Editing an antibody Fv against a Bacteroides WxcM-like protein

Target, the WxcM-like protein from Bacteroides (possibly a single domain of it): MIENDVVIGNNVTVKCGVQIWDGIELEDGVMVGANTTFTNDMYPRSKNREWKLLKTKVCKGASIGAGTTILPGLVIGENAMIGAGSVVTKSVPAGEIWVGNPAKFLRKIDEQ

Starting design: VH: EVQLVESGGGLVQPGGSLRLSCAASGFTLSDYAIHWVRQAPGKGLEWVASIITELRMTYYADSVKGRFTISADTSKNTAYLQMNSLRAEDTAVYYCARNLTPALKRPFTPILYWGQGTLVTVSS VL: DIQMTQSPSSLSASVGDRVTITCRASQSIRYSLAWYQQKPGKAPKLLIYSADDLESGVPSRFSGSRSGTDFTLTISSLQPEDFATYYCQQNYNSLYTFGQGTKVEIK

Predicted starting complex, target first:
Amino acid sequence: MIENDVVIGNNVTVKCGVQIWDGIELEDGVMVGANTTFTNDMYPRSKNREWKLLKTKVCKGASIGAGTTILPGLVIGENAMIGAGSVVTKSVPAGEIWVGNPAKFLRKIDEQ
Amino acid sequence: EVQLVESGGGLVQPGGSLRLSCAASGFTLSDYAIHWVRQAPGKGLEWVASIITELRMTYYADSVKGRFTISADTSKNTAYLQMNSLRAEDTAVYYCARNLTPALKRPFTPILYWGQGTLVTVSS
Amino acid sequence: DIQMTQSPSSLSASVGDRVTITCRASQSIRYSLAWYQQKPGKAPKLLIYSADDLESGVPSRFSGSRSGTDFTLTISSLQPEDFATYYCQQNYNSLYTFGQGTKVEIK
């Protein structure tokens, strides 16, 4: 499901069960695994004023493992990889692999 | 106390090059988005470029793409704007500016701190 | 690209007047709109962030509002020190676009 203010680049793959709302940008070559949740509230509350959601951006070539939760207002950096089932609470630098709940740095991509 | 101090402005001929510096104090420069914003004499504000060193991201306005390069030297807590192929319309006061929040927390937030600006004049 | 169309380009008002400046985004930017004040020869100063949140130290006569893609800066009772140029600016995407500015002159 994609809302009307969403920006999606070329060659983007969005697997089943992902909802893309108007605060989400997916750049070229992004892969979003099944049942990934882009939350639209940092802390669910009846008042929306504190959250005033900022755009969440998934940069070129990033891949997000299935069943991941991503908090609002974050950047997933270019070619970053998020492990399946992760809970992403901070922006992820380009070229890094993050996993877990909360997601934490595991290693750089292609650092043999 | 947060401070940003621009330097390197001056007079340059069209087609020339100039490098601006933005020395930061009171915070770690690499933790925040750093912007260059310019203002031509008697005109409005125009965003030029941004760097988010921690996230390894850079962005440019279309008017400067391919001519200007933003960079940072974290060991000197300093950002730079390398300006090549300068044109008369690049004449402006150039401000260095910093976002409200650290980039890992939220990368796209308003600008809070501004430097005093440095004048670049591109004239024959 | 997100364009920010600001109006009016200038206005004249008396001390005590209610002043309203508007800014329209070319697409939804949600609440990612800031207002800045700039006095001659000085760097801009942040007044309002997130469309309607007042920055610390800014007088309460300043307020912001949002209706869809239309944003408004209001000065409820204009003071002599409010003589300045005001800019809106979007921070929704990486391309931090400014409006063209509104010069407020005090009669």

All structures and effects on binding described here were computed, and none was measured.

The first trial was L:Tyr31Arg (H: and L: mark the binder's heavy and light chains, each numbered sequentially). This CDR-L1 tyrosine lay against the target's Lys52. In the prediction, the edit appeared detrimental to binding. The variant could not be placed reliably on the target, but plausibly a positive side chain was a poor substitute for a ring beside a lysine.

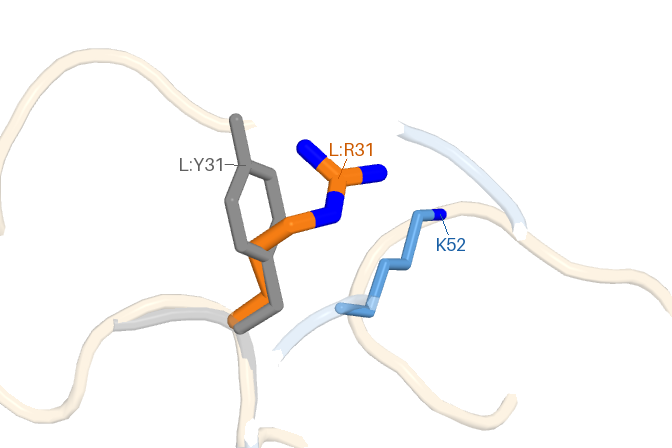
L:Tyr31Arg near the target's Lys52, with the variant laid onto the earlier pose, the old side chain gray, the new one orange and target residues blue. In every panel, a dashed line is a polar contact in that particular model; the description keeps to bonds found in a majority of the models.

The second trial, L:Tyr31Phe, took only the hydroxyl from that same ring beside the target's Lys52. It likely left complex formation about unaffected, and the starting design remained the running best. The phenylalanine rested against the target's Trp51 and Lys52, suggesting that the ring mattered more than the hydroxyl.

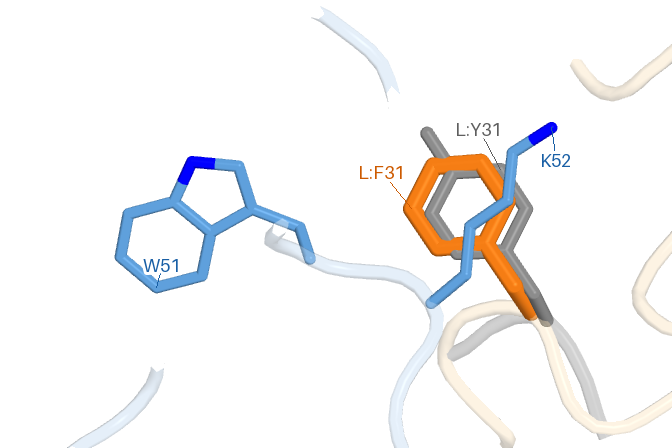
L:Tyr31Phe with the target's Trp51 and Lys52.

The third trial combined H:Tyr59Phe/L:Tyr31Asp. The heavy-chain tyrosine, in CDR-H2, only grazed the target's Lys57, while the light-chain one covered its Lys52. Predicted affinity diminished versus the running best. No dependable pose emerged, and the two edits could not be separated, but offering the lysine an opposite charge was apparently not enough in this pairing.

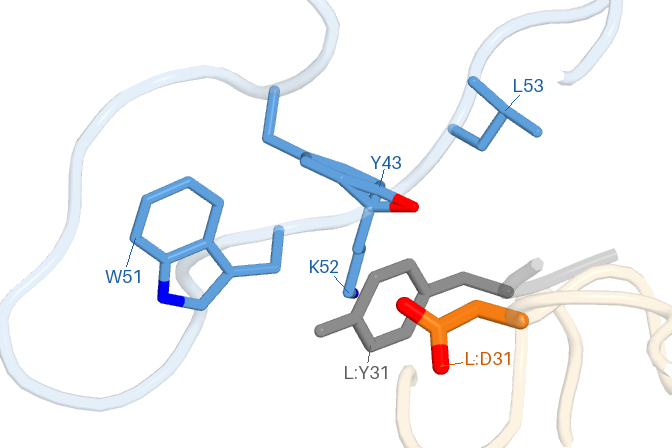
L:Tyr31Asp with the target's Tyr43, Trp51, Lys52 and Leu53.

In the fourth trial, L:Tyr31Leu put an aliphatic side chain in place of the ring on the target's Lys52. The binder was predicted to be looser than the running best. Its placement was uncertain, but the comparison with phenylalanine suggested that hydrophobicity alone would not do. A flat aromatic face can lie along a lysine's methylenes and attract its charge, which leucine cannot match.

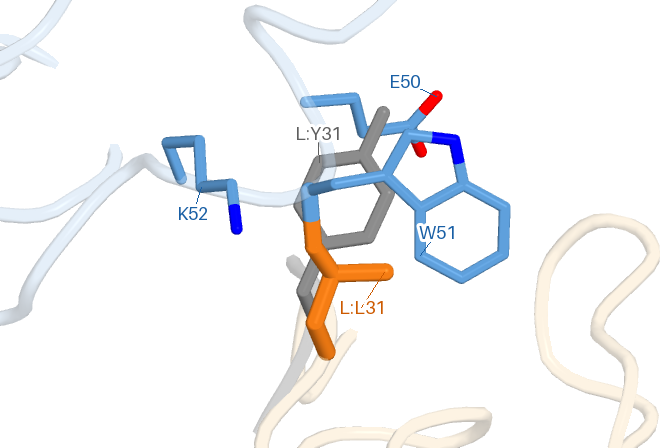
L:Tyr31Leu with the target's Glu50, Trp51 and Lys52.

The fifth trial was L:Arg30Phe, at a CDR-L1 arginine that leaned on the target's Gly23. Edited this way, the binder was expected to bind less strongly. There was no trustworthy model of the complex. The target's Gly23 follows the acidic Asp22, so this loop may have suited a flexible, positive hydrogen-bond donor better than a rigid ring.

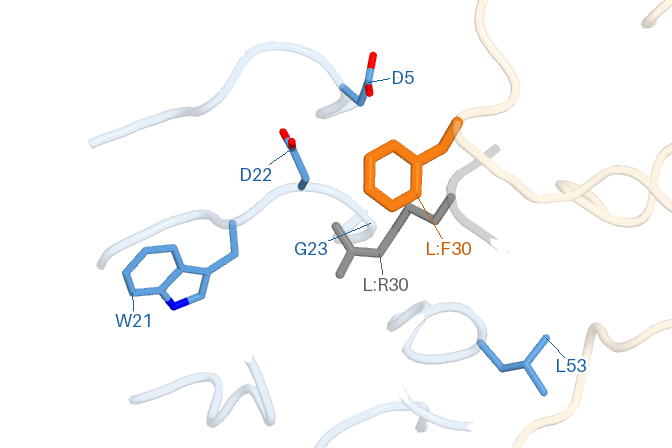
L:Arg30Phe with the target's Asp5, Trp21, Asp22, Gly23 and Leu53.

The sixth trial, H:Arg56Leu, moved to CDR-H2. The arginine hydrogen-bonded to the backbone of the target's Ala94 and formed a salt bridge with its Glu96, though it also sat near the like-charged Lys108. With the edit applied, predicted binding was reduced. The pose was unresolved, but a leucine side chain can make neither polar interaction, and that loss probably outweighed any relief of repulsion.

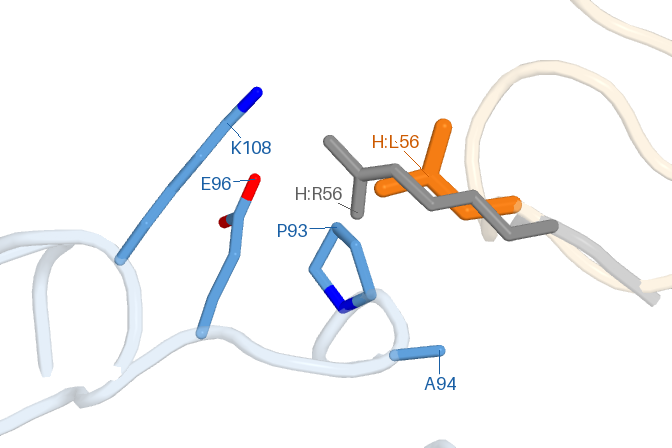
H:Arg56Leu with the target's Pro93, Ala94, Glu96 and Lys108.

The seventh trial was L:Ser28Tyr, at a CDR-L1 serine that touched and hydrogen-bonded to the target's Asp5. The edit appeared beneficial to predicted binding and became part of the running best. Tyrosine kept both interactions, and far away the backbone of H:Leu104 gained a hydrogen bond to the target's Ser91. The longer side chain may have let the Fv settle differently, although the local contacts did not explain the gain.

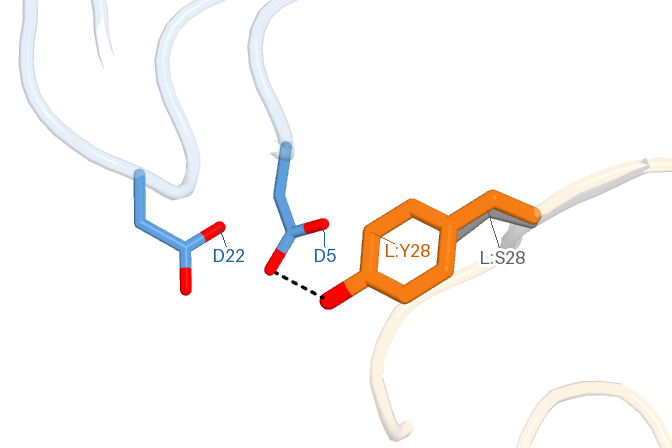
L:Ser28Tyr with the target's Asp5 and Asp22, the old binder laid onto the new pose.

The eighth trial paired H:Arg56Gln/L:Tyr31Lys. The arginine was bridging to the target's Glu96, close to Lys108, and the tyrosine now lay against both Trp51 and Lys52 of the target. The pair likely disfavored complex formation, and by a large margin. No credible pose was found and neither edit could be blamed alone, but losing a salt bridge and trading this ring for a positive charge both echoed earlier setbacks.

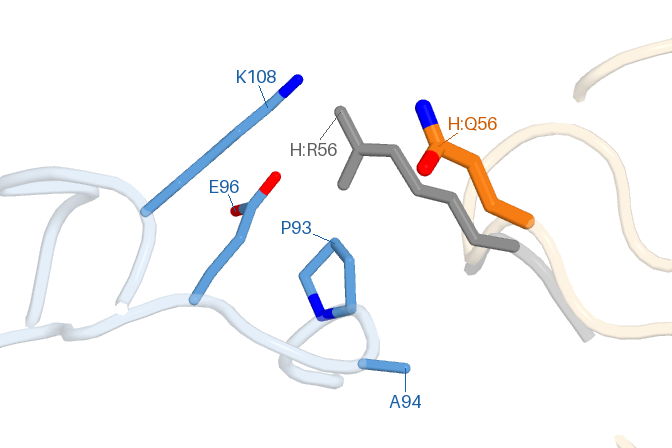
H:Arg56Gln with the target's Pro93, Ala94, Glu96 and Lys108, the variant laid onto the earlier pose.

The ninth trial was L:Tyr28Ser/L:Leu95Arg. It withdrew the tyrosine that touched and hydrogen-bonded to the target's Asp5, and changed a CDR-L3 leucine with no consistent target contact. Predicted affinity fell far below the running best, and the variant had no well-defined position on the target. The reversion presumably surrendered the earlier gain, and the arginine may also have disturbed packing within the Fv.

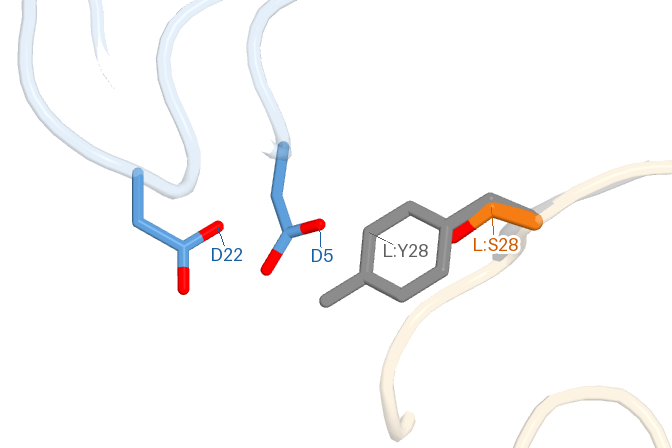
L:Tyr28Ser with the target's Asp5 and Asp22, the variant laid onto the earlier pose.

The tenth trial was H:Arg106Tyr, in CDR-H3. In the running best this arginine contacted the target's Glu50 and Leu53, forming a salt bridge with the glutamate. The binder was predicted to be tighter, and the edit was carried forward. Tyrosine settled against the target's Leu54 and H:Leu55 gained contact with its Val75, while the bond from H:Leu104 to the target's Ser91 was lost. An exposed salt bridge was probably worth less here than a ring covering nonpolar surface.

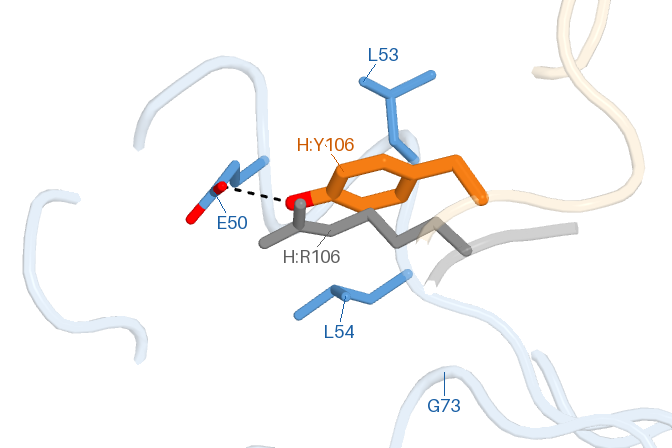
H:Arg106Tyr with the target's Glu50, Leu53, Leu54 and Gly73.

The eleventh trial joined H:Leu55Glu/L:Ser94Gln. The CDR-H2 leucine nestled among the target's Val75, Ser91 and Pro93, with a main-chain hydrogen bond to Ala94, whereas the CDR-L3 serine just brushed the target's Lys57. This binder was expected to bind much less strongly. It could not be docked with any certainty. Forcing a carboxylate onto a largely nonpolar patch seemed the likelier cause, though neither edit was tried alone.

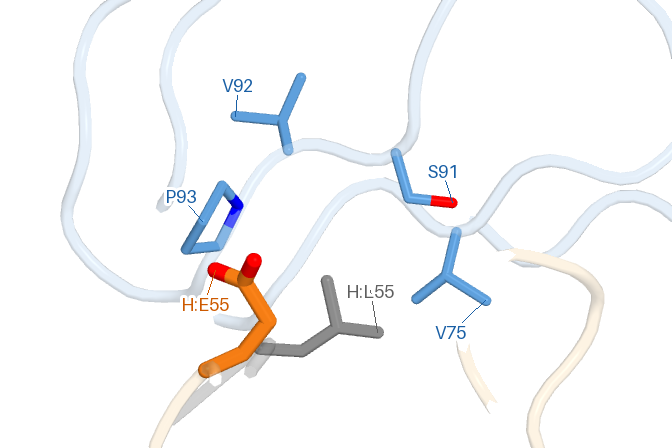
H:Leu55Glu with the target's Val75, Ser91, Val92 and Pro93, the variant laid onto the earlier pose.

The twelfth trial, H:Thr101Leu, changed a CDR-H3 threonine that made no lasting contact with the target. Predicted binding was roughly maintained, and the edit was not kept. The leucine only skimmed the target's Leu53. H:Leu104 and H:Lys105 gained hydrogen bonds to the target's Ser91 and Pro72 respectively, but H:Leu55 lost touch with its Val75, so these shifts may have cancelled.

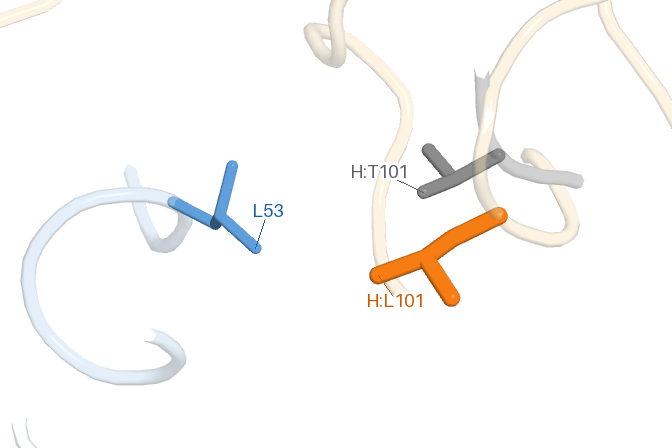
H:Thr101Leu with the target's Leu53.

The thirteenth trial was L:Tyr28Ser/L:Arg30Tyr. By now the tyrosine lay against the target's Asp5 and hydrogen-bonded to its Asp22. The arginine formed a salt bridge with that same Asp22, touched the target's Gly23, and bonded to the target backbone at Lys52 and Leu54. The pair appeared severely detrimental to predicted binding. No convincing pose remained, perhaps because Asp22 lost its partners at both positions, and the result agreed with the earlier failure of a ring at L:Arg30.

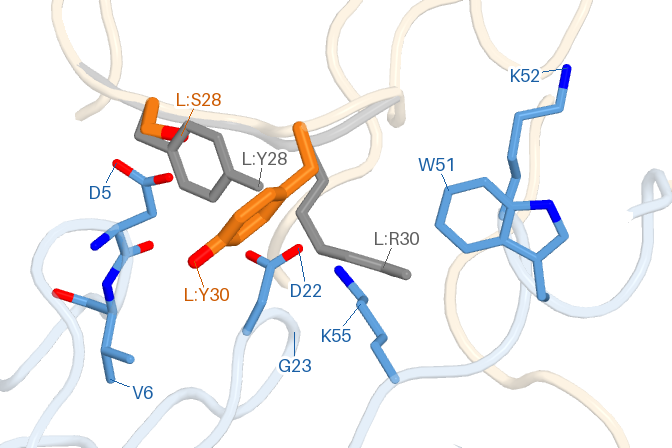
L:Tyr28Ser/L:Arg30Tyr with the target's Asp5, Val6, Asp22, Gly23, Trp51, Lys52 and Lys55, the variant laid onto the earlier pose.

The fourteenth trial combined H:Leu104Glu/L:Tyr31Trp. The CDR-H3 leucine made only glancing contact with the target's Ser91, and the tyrosine covered its Trp51 and Lys52. The pair likely favored complex formation, and both edits entered the running best. Tryptophan kept the tyrosine's partners. The glutamate lay against the target's Lys90, and its backbone, along with those of H:Ala103 and H:Lys105, hydrogen-bonded to the target's Ser91. H:Tyr106 reached the target's Gly73, while L:Arg30 and L:Ser50 lost hydrogen bonds to the target's Leu54 and Lys52 respectively. A better-seated CDR-H3, with an acid beside a lysine, could explain the gain, but so could the broader ring.

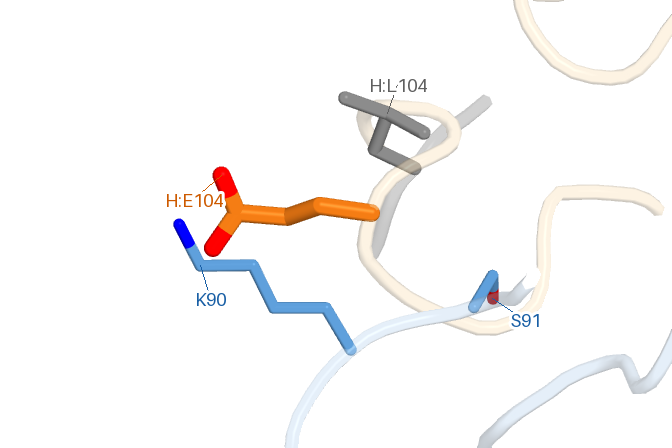
H:Leu104Glu with the target's Lys90 and Ser91.

The fifteenth trial was H:Thr101Leu/L:Asn91Phe. The threonine now lightly touched the target's Leu53 and Leu54, and the CDR-L3 asparagine had no regular target contact. Predicted affinity dropped far below the running best. The new leucine met the target's Glu50, the phenylalanine met its Leu53, and H:Tyr106 picked up both. Meanwhile H:Leu100, H:Ala103 and H:Glu104 lost their holds on the target's Leu53, Ser91 and Lys90 respectively. The added bulk probably displaced CDR-H3. The phenylalanine was the stronger suspect, although H:Thr101Leu had proved neutral only in an earlier background.

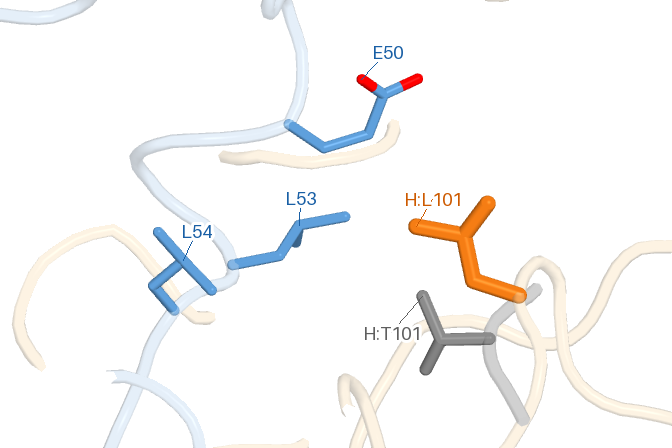
H:Thr101Leu with the target's Glu50, Leu53 and Leu54.

The best design overall came from the fourteenth trial and carried H:Leu104Glu/H:Arg106Tyr/L:Ser28Tyr/L:Tyr31Trp. It was predicted to bind far better than the start, with moderate confidence in the modelled interface.

Final design: VH: EVQLVESGGGLVQPGGSLRLSCAASGFTLSDYAIHWVRQAPGKGLEWVASIITELRMTYYADSVKGRFTISADTSKNTAYLQMNSLRAEDTAVYYCARNLTPAEKYPFTPILYWGQGTLVTVSS VL: DIQMTQSPSSLSASVGDRVTITCRASQYIRWSLAWYQQKPGKAPKLLIYSADDLESGVPSRFSGSRSGTDFTLTISSLQPEDFATYYCQQNYNSLYTFGQGTKVEIK

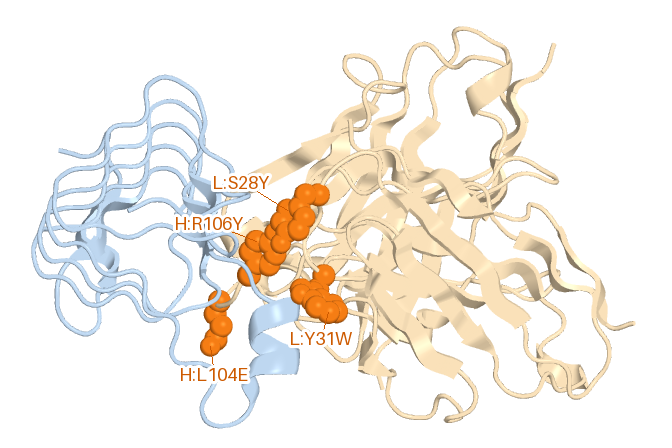
The whole final complex, with the target pale blue, the binder pale orange and side chains that differ from the start as orange spheres.

On the light chain, the predictions favored an aromatic ring at L:31 against the target's Trp51 and Lys52, with L:Asp52 and L:Asp53 balancing the lysine's charge. They favored tyrosine at L:28 and arginine at L:30 for the target's acidic Asp5 and Asp22. On the heavy chain, they favored leucine at H:55 on the target's Val75 and Pro93, arginine at H:56 for its Ala94 backbone and Glu96, and tyrosine at H:106 across its Leu54, Lys55, Gly73 and Val75. CDR-H3 did best with its backbone bonded to the target's Ser91 and glutamate at H:104 beside Lys90, though that edit was never isolated.

The predictions argued against charged or aliphatic residues at L:31, rings at L:30 and loss of the arginine at H:56. Less directly, since the evidence came from paired edits, they discouraged charge at H:55 or L:95 and extra bulk around the target's Leu53, where new hydrophobic contacts came at the expense of an already well-seated loop.